# Minibinder variants against a LAGLIDADG domain protein

The target was a homing endonuclease LAGLIDADG domain-containing protein from Hyphomicrobiales.

Target sequence: MAEELRYIMFSDEEFLFGIESYRRMNPDFLPNGHLDKWAAGKNGSLNFTMTLKGGSTKNVVSFTVEATQVTEILVRFCIENNIPIPRAGKKVVRTQDGKLALRISLNADESVLAYEELEAL

Starting binder: HTLEVNRGGRPPGSFHRIVLITMNGITDDLADLAIEKALEIVEKHPNDAFFLRFRRSEKDATRYYLVVATDNADMVDDGRALANEIARLAQ

Backbone model:
Amino acid sequence: MAEELRYIMFSDEEFLFGIESYRRMNPDFLPNGHLDKWAAGKNGSLNFTMTLKGGSTKNVVSFTVEATQVTEILVRFCIENNIPIPRAGKKVVRTQDGKLALRISLNADESVLAYEELEAL
Amino acid sequence: HTLEVNRGGRPPGSFHRIVLITMNGITDDLADLAIEKALEIVEKHPNDAFFLRFRRSEKDATRYYLVVATDNADMVDDGRALANEIARLAQ
């Protein structure tokens, strides 16, 4: 089999849609409130800032969502939107050009060689 | 034995899908066949913007890379099918 490294790139709009879909199916994921902003954190984590509902005029909170949960969100987005992803393969969240990407390694070492060709682009 | 097509002029990182496939044990004859098949993929998607590159590794004369960056999932599948066929023939 050929060695494959695949990136599925998510626009900000796609990711926001995925977050909203995930929140509906997982009501404990984020508190009730408005998502003000998000940014990539370390190692595929996300940092959220929200304005919460429920009594105060301004109740702004910040928190981090870990990479494993971000991976689950992106994989679910792919399934729900009929974006093919292999069942097998190591899936890692990465940042590419300031956007989130799901990196999938099939039959491949996550070697310097695969990154070498991508960096040469 | 190199092919590069950038239809639409977008950077490869701007596309929704990037697939990079490494093929080992590739002879010059197989590389020529791979280029033929890659050109067929290019012709199959005349209205798409995309980036496609097939080239030899600078570190190993029998290793080749196929890169496809596209918003079209069918083109990703075409690239993967090409690379798997070439890798099978290289066994």

All structures and binding outcomes here were predicted in silico, not measured.

## The edge strand and neighbouring sheet

The first candidate made two replacements in the starting binder, R53I and A87K. R53 had formed a salt bridge with target E117, and A87 had rested against target A2. The binder with both was predicted to underperform the start, which remained the template. No reliable complex emerged, so the lost charge pair and crowding by lysine were only possible causes.

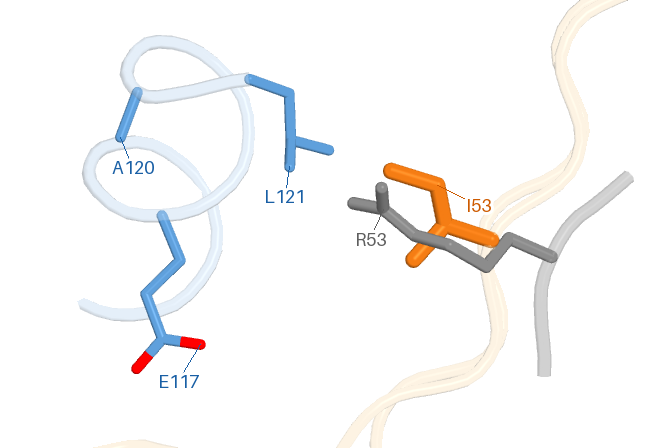
R53I near target E117, A120 and L121, with the old side chain gray, the new one orange and target residues blue. The close-ups each come from a single predicted structure, whose polar contacts are dashed; the description keeps to bonds found in a majority of the models.

Next came H16L and L20Q. Loop residue H16 had paired its backbone with target M9, while L20, on the binder's edge strand, had paired with target L5 and touched A114, E117 and L118. In the screen, the pair was predicted to weaken binding. The binding mode was uncertain, but polar glutamine may have suited that partly greasy patch poorly.

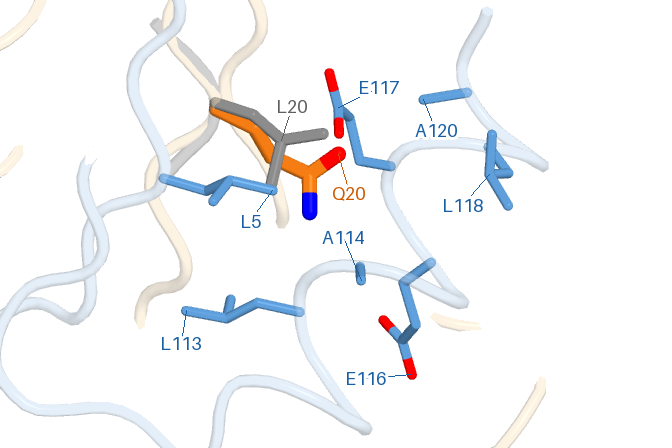
L20Q among target L5, A114, E117 and L118.

L20A shortened the same leucine, while Y65F removed the hydroxyl from a ring lying against target E117. So altered, the binder was expected to bind less readily. It could not be placed with confidence; either lost packing or lost polarity might have been responsible.

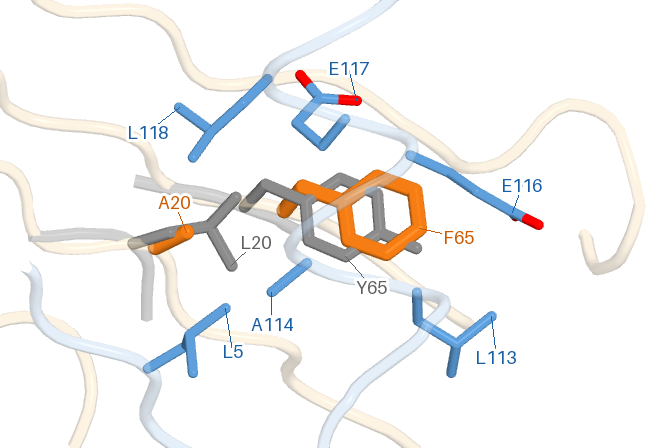
L20A and Y65F near target L5, A114, E117 and L118.

H16R alone changed the residue paired with target M9. This candidate outbound the template in the model and took its place. R16 kept the backbone hydrogen bond and added a salt bridge to target E14, although binder R63 lost contact with target L113. Arginine's reach and dependable positive charge probably explained the gain.

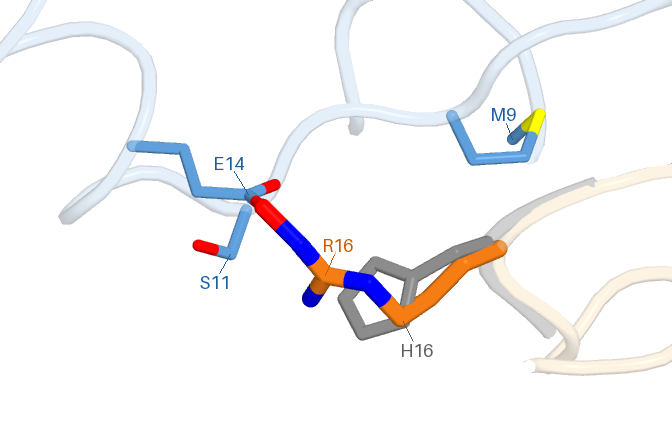
H16R beside target M9, S11 and E14.

I18V and F51V trimmed side chains that had touched target Y7 and L121, respectively. Predicted binding was essentially unchanged, and the template stayed. V18 still paired and packed with target Y7, but V51 had no steady partner, and binder R53 and R55 lost their bridges to target E117. Those helix contacts seemed dispensable here.

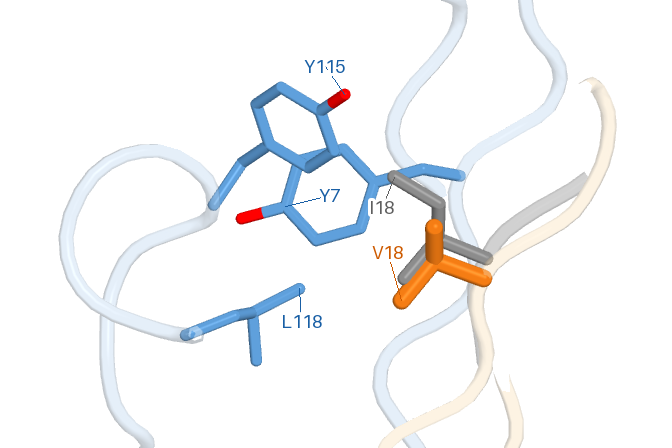
I18V near target Y7, Y115 and L118.

R16V and S57D replaced the arginine bridging to target E14 and a loop serine hydrogen-bonded to target E116. The binder was now expected to bind far less readily. No dependable structure resulted, though removing a positive charge and adding a negative one, both near target glutamates, plausibly hurt.

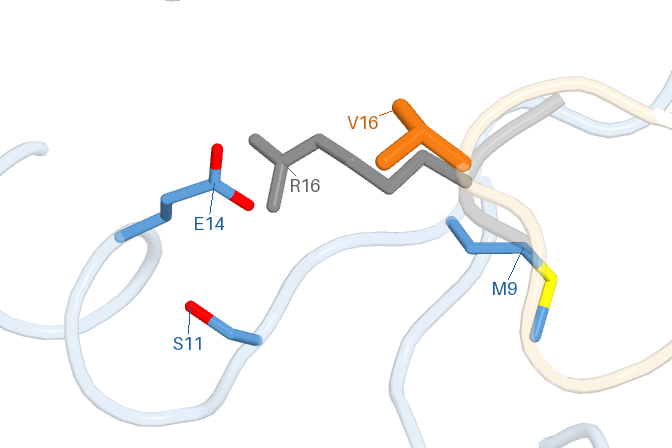
R16V beside target M9, S11 and E14.

I21W enlarged an edge-strand residue lying against target E4, and S57Y replaced the serine bonded to target E116. The binder with both was predicted to outbind the template and was carried forward. W21 packed against target E4 and hydrogen-bonded to it, while Y57 met target L113 and E117. Other contacts shifted too: binder Y65 gained a hydrogen bond to target E117 as R53 lost its bridge. Either larger ring could have helped by covering more surface.

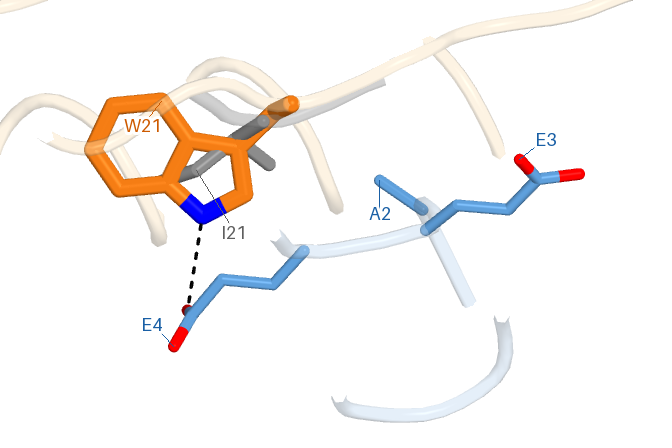
I21W over target A2, E3 and E4.

W21K and R53K put lysines in place of the tryptophan on target E4 and an arginine that now only grazed target L121. The screen predicted much weaker binding. The model settled on no clear arrangement; losing the indole's broad face was a likely cost, although R53K was never tested alone.

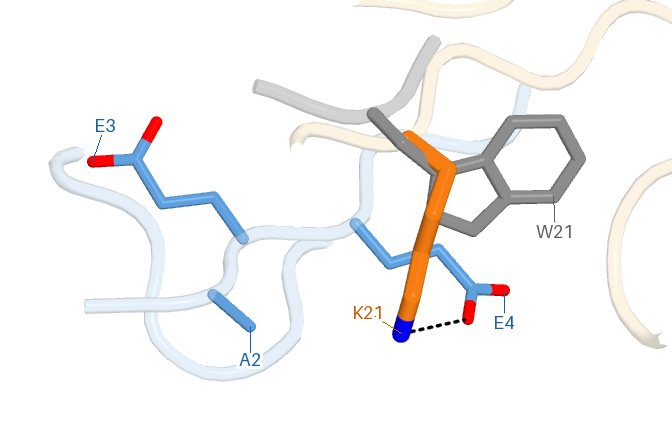
W21K over target A2, E3 and E4.

## The strand's ends and the adjoining loop

S14Y changed a loop residue that skimmed target K99, and N84V a helix residue that touched target M1 and hydrogen-bonded to the A2 backbone. This candidate bound less readily in the prediction. Y14 still only skimmed K99, and V84 scarcely reached A2. Lost contact with the target's N-terminus may have mattered, but the tyrosine could not be cleared.

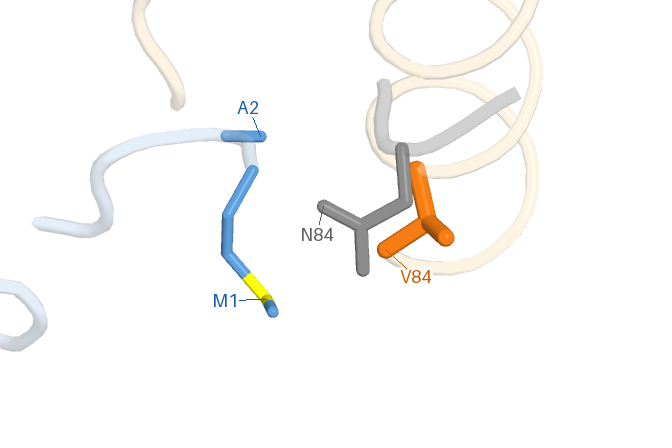
N84V beside target M1 and A2.

R17F and T22A lay toward opposite ends of the edge strand. R17 had only brushed target Y7, I83 and P84, while T22 had paired and packed with target E3. The binder with both was predicted to outbind the template by a wide margin, and replaced it. F17 settled against target I8 and I83, A22 kept the E3 contacts, and binder I18 and A73 gained packing on target M9 and P84, respectively. Phenylalanine probably suited that hydrophobic patch better than arginine, though neither replacement was isolated.

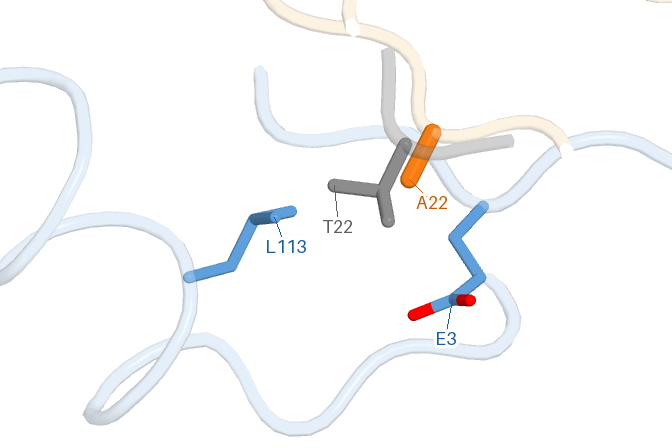
T22A near target E3 and L113.

G13E and N84D introduced two acids. G13 had lain at the fringe of target M9, D97 and K99, and N84 had held target M1 and A2. The screen predicted little change in binding. D84 kept both contacts, while E13 gained a backbone hydrogen bond to target K99 but pressed against the like-charged D97, so gain and repulsion may have cancelled.

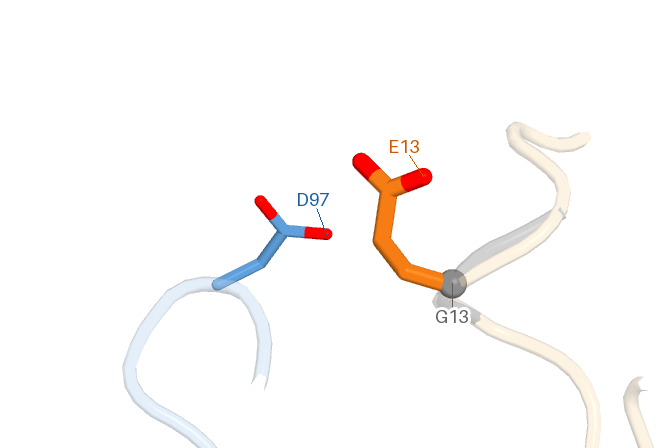
G13E beside target D97.

R16D reversed the charge of a residue engaging target M9, E14 and I83, and V19I enlarged one resting on target E4 and R6. With these, the binder was expected to bind much less readily. I19 kept its contacts, whereas D16 retained only the backbone pairing and faced target E14 with a like charge. Together with the H16R result, this pointed to the charge reversal.

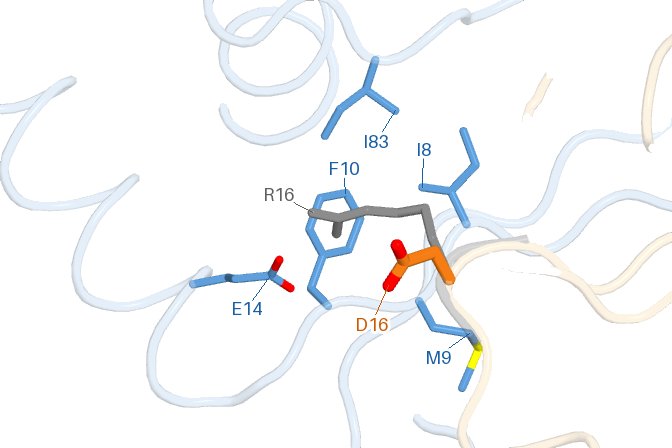
R16D among target I8, M9, E14 and I83.

## The binder helix and the target's N-terminus

R80K changed a helix residue that sat close to the similarly positive target R6. This candidate matched the template in the model. K80 formed a salt bridge with target E4 but remained near R6, which may have limited any benefit.

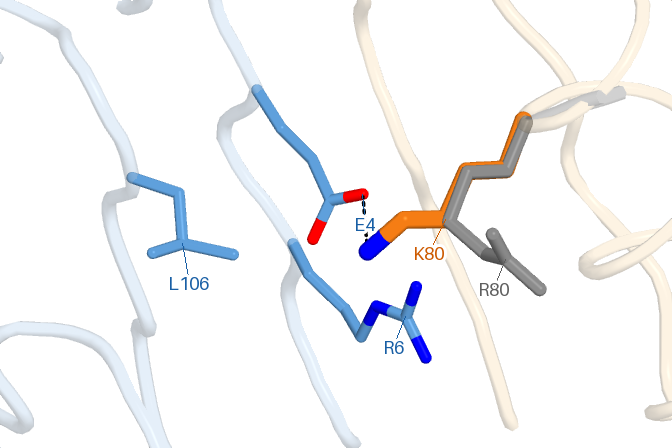
R80K near target E4, R6 and L106.

M23I and N84Y followed. M23 had hardly reached target A2, while N84 had touched target M1 and bonded to the A2 backbone. Binding was predicted to stay about level. I23 remained marginal, Y84 packed on A2, and binder A87 picked up M1, while binder W21 lost contact with A2 and N24 lost its bond to target E3. New packing may have offset the missing hydrogen bonds.

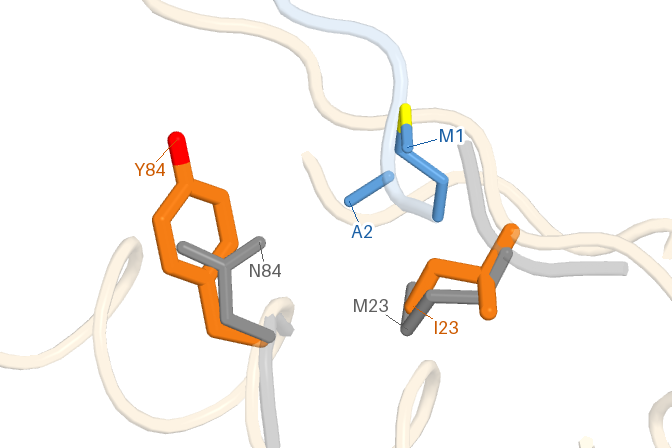
N84Y and M23I beside target M1 and A2.

F15I and V76D altered residues in glancing contact with target M9 and R6, respectively. The binder was expected to bind as before. I15 stayed peripheral, D76 formed a salt bridge with R6, and binder V67 reached target L118. The added contacts did not explain the flat result.

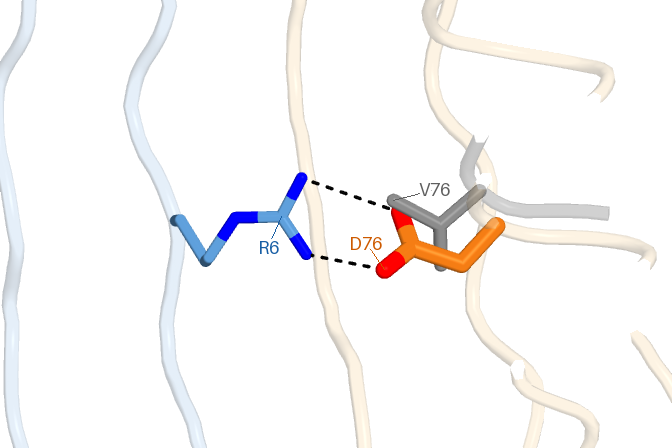
V76D beside target R6.

## Around the target's C-terminal helix

D48E and Y57S changed two loop residues, neither of which had a steady target contact in this template. The candidate was predicted to match it. S57 only brushed target E116, suggesting that the tyrosine was not needed in this background.

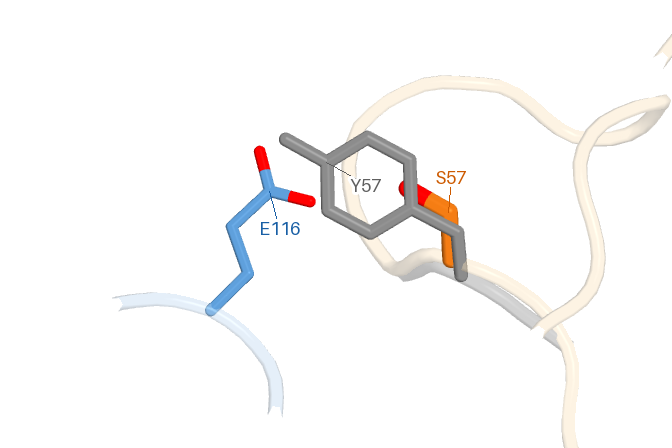
Y57S beside target E116.

A22Y enlarged the residue paired with target E3, and R55H replaced an arginine bridged to target E117. The screen predicted roughly unchanged binding. Y22 kept its pairing and packing, H55 had no lasting contact, binder L20 gained target Y7, and binder N24 lost its bond to E3. Position 22 seemed to work mainly through its backbone.

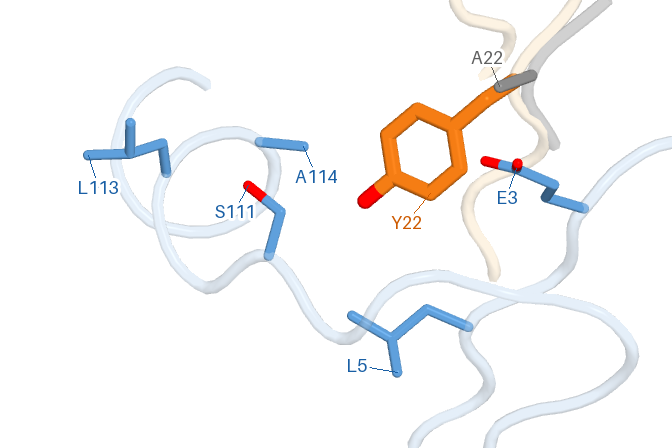
A22Y near target E3, L5, L113 and A114.

R55S alone replaced that same partner of target E117. Again the binder was expected to bind as before. Serine made no stable contact, so the bridge was apparently worth little, as is common for ion pairs exposed to water.

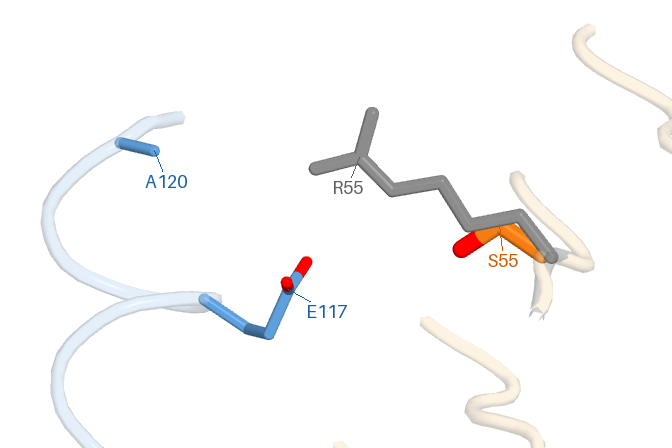
R55S near target E117 and A120.

L20I and R80I changed the leucine that paired with target L5 and touched E117, and the arginine near target R6. The binder with both matched the template in predicted binding. I20 kept the pairing and met target L113, E117 and L118, while I80 only grazed target E4 and R6. Binder R53 and V67 also gained helix contacts. Isoleucine probably preserved the hydrophobic bulk that glutamine and alanine had lacked.

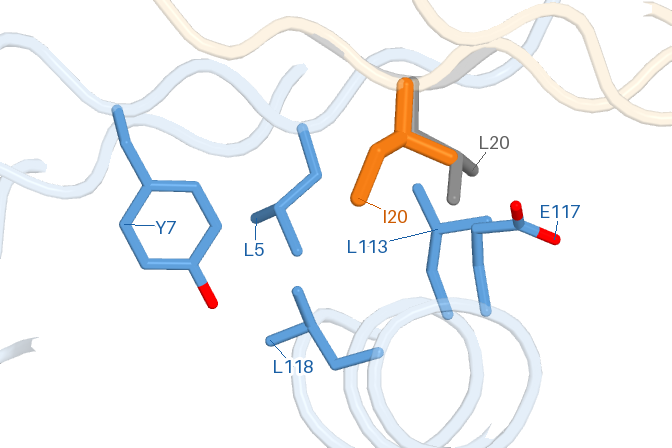
L20I among target L5, Y7, L113, E117 and L118.

## The whole interface

The best design was the template carrying H16R, R17F, I21W, T22A and S57Y. It was predicted to bind far better than the start, with a confidently modelled interface.

Final binder: HTLEVNRGGRPPGSFRFIVLWAMNGITDDLADLAIEKALEIVEKHPNDAFFLRFRRYEKDATRYYLVVATDNADMVDDGRALANEIARLAQ

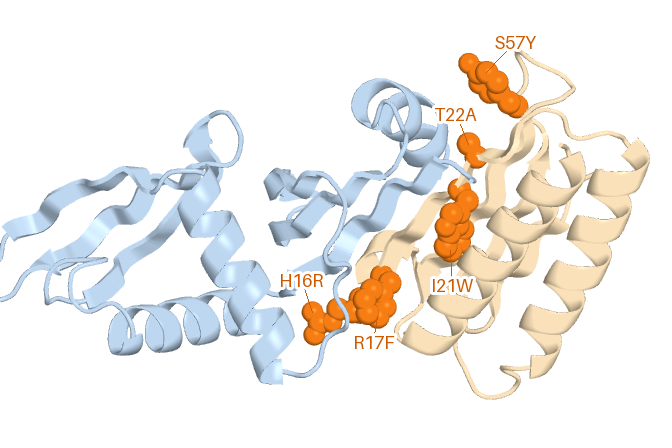
The final complex, with the target pale blue, the binder pale orange and side chains that differ from the start as orange spheres.

The predictions favored a binder that extended the target's sheet, pairing the backbones of positions 16, 18, 20 and 22 with target M9, Y7, L5 and E3. The clearest side-chain preference was arginine at 16, facing target E14. Paired replacements also supported phenylalanine at 17 against target I8 and I83, tryptophan at 21 over target E4, and leucine or isoleucine at 20 toward the target helix.

Binder position 22 accepted small or large residues, and 84 tolerated asparagine, aspartate or tyrosine. Extra salt bridges from 76 or 80 brought no evident gain, and the one from 55 was expendable. The choices to avoid, each seen alongside a second replacement, were an acidic or aliphatic residue at 16, a small or polar one at 20, lysine at 21 and, more tentatively, isoleucine or lysine at 53 and valine at 84.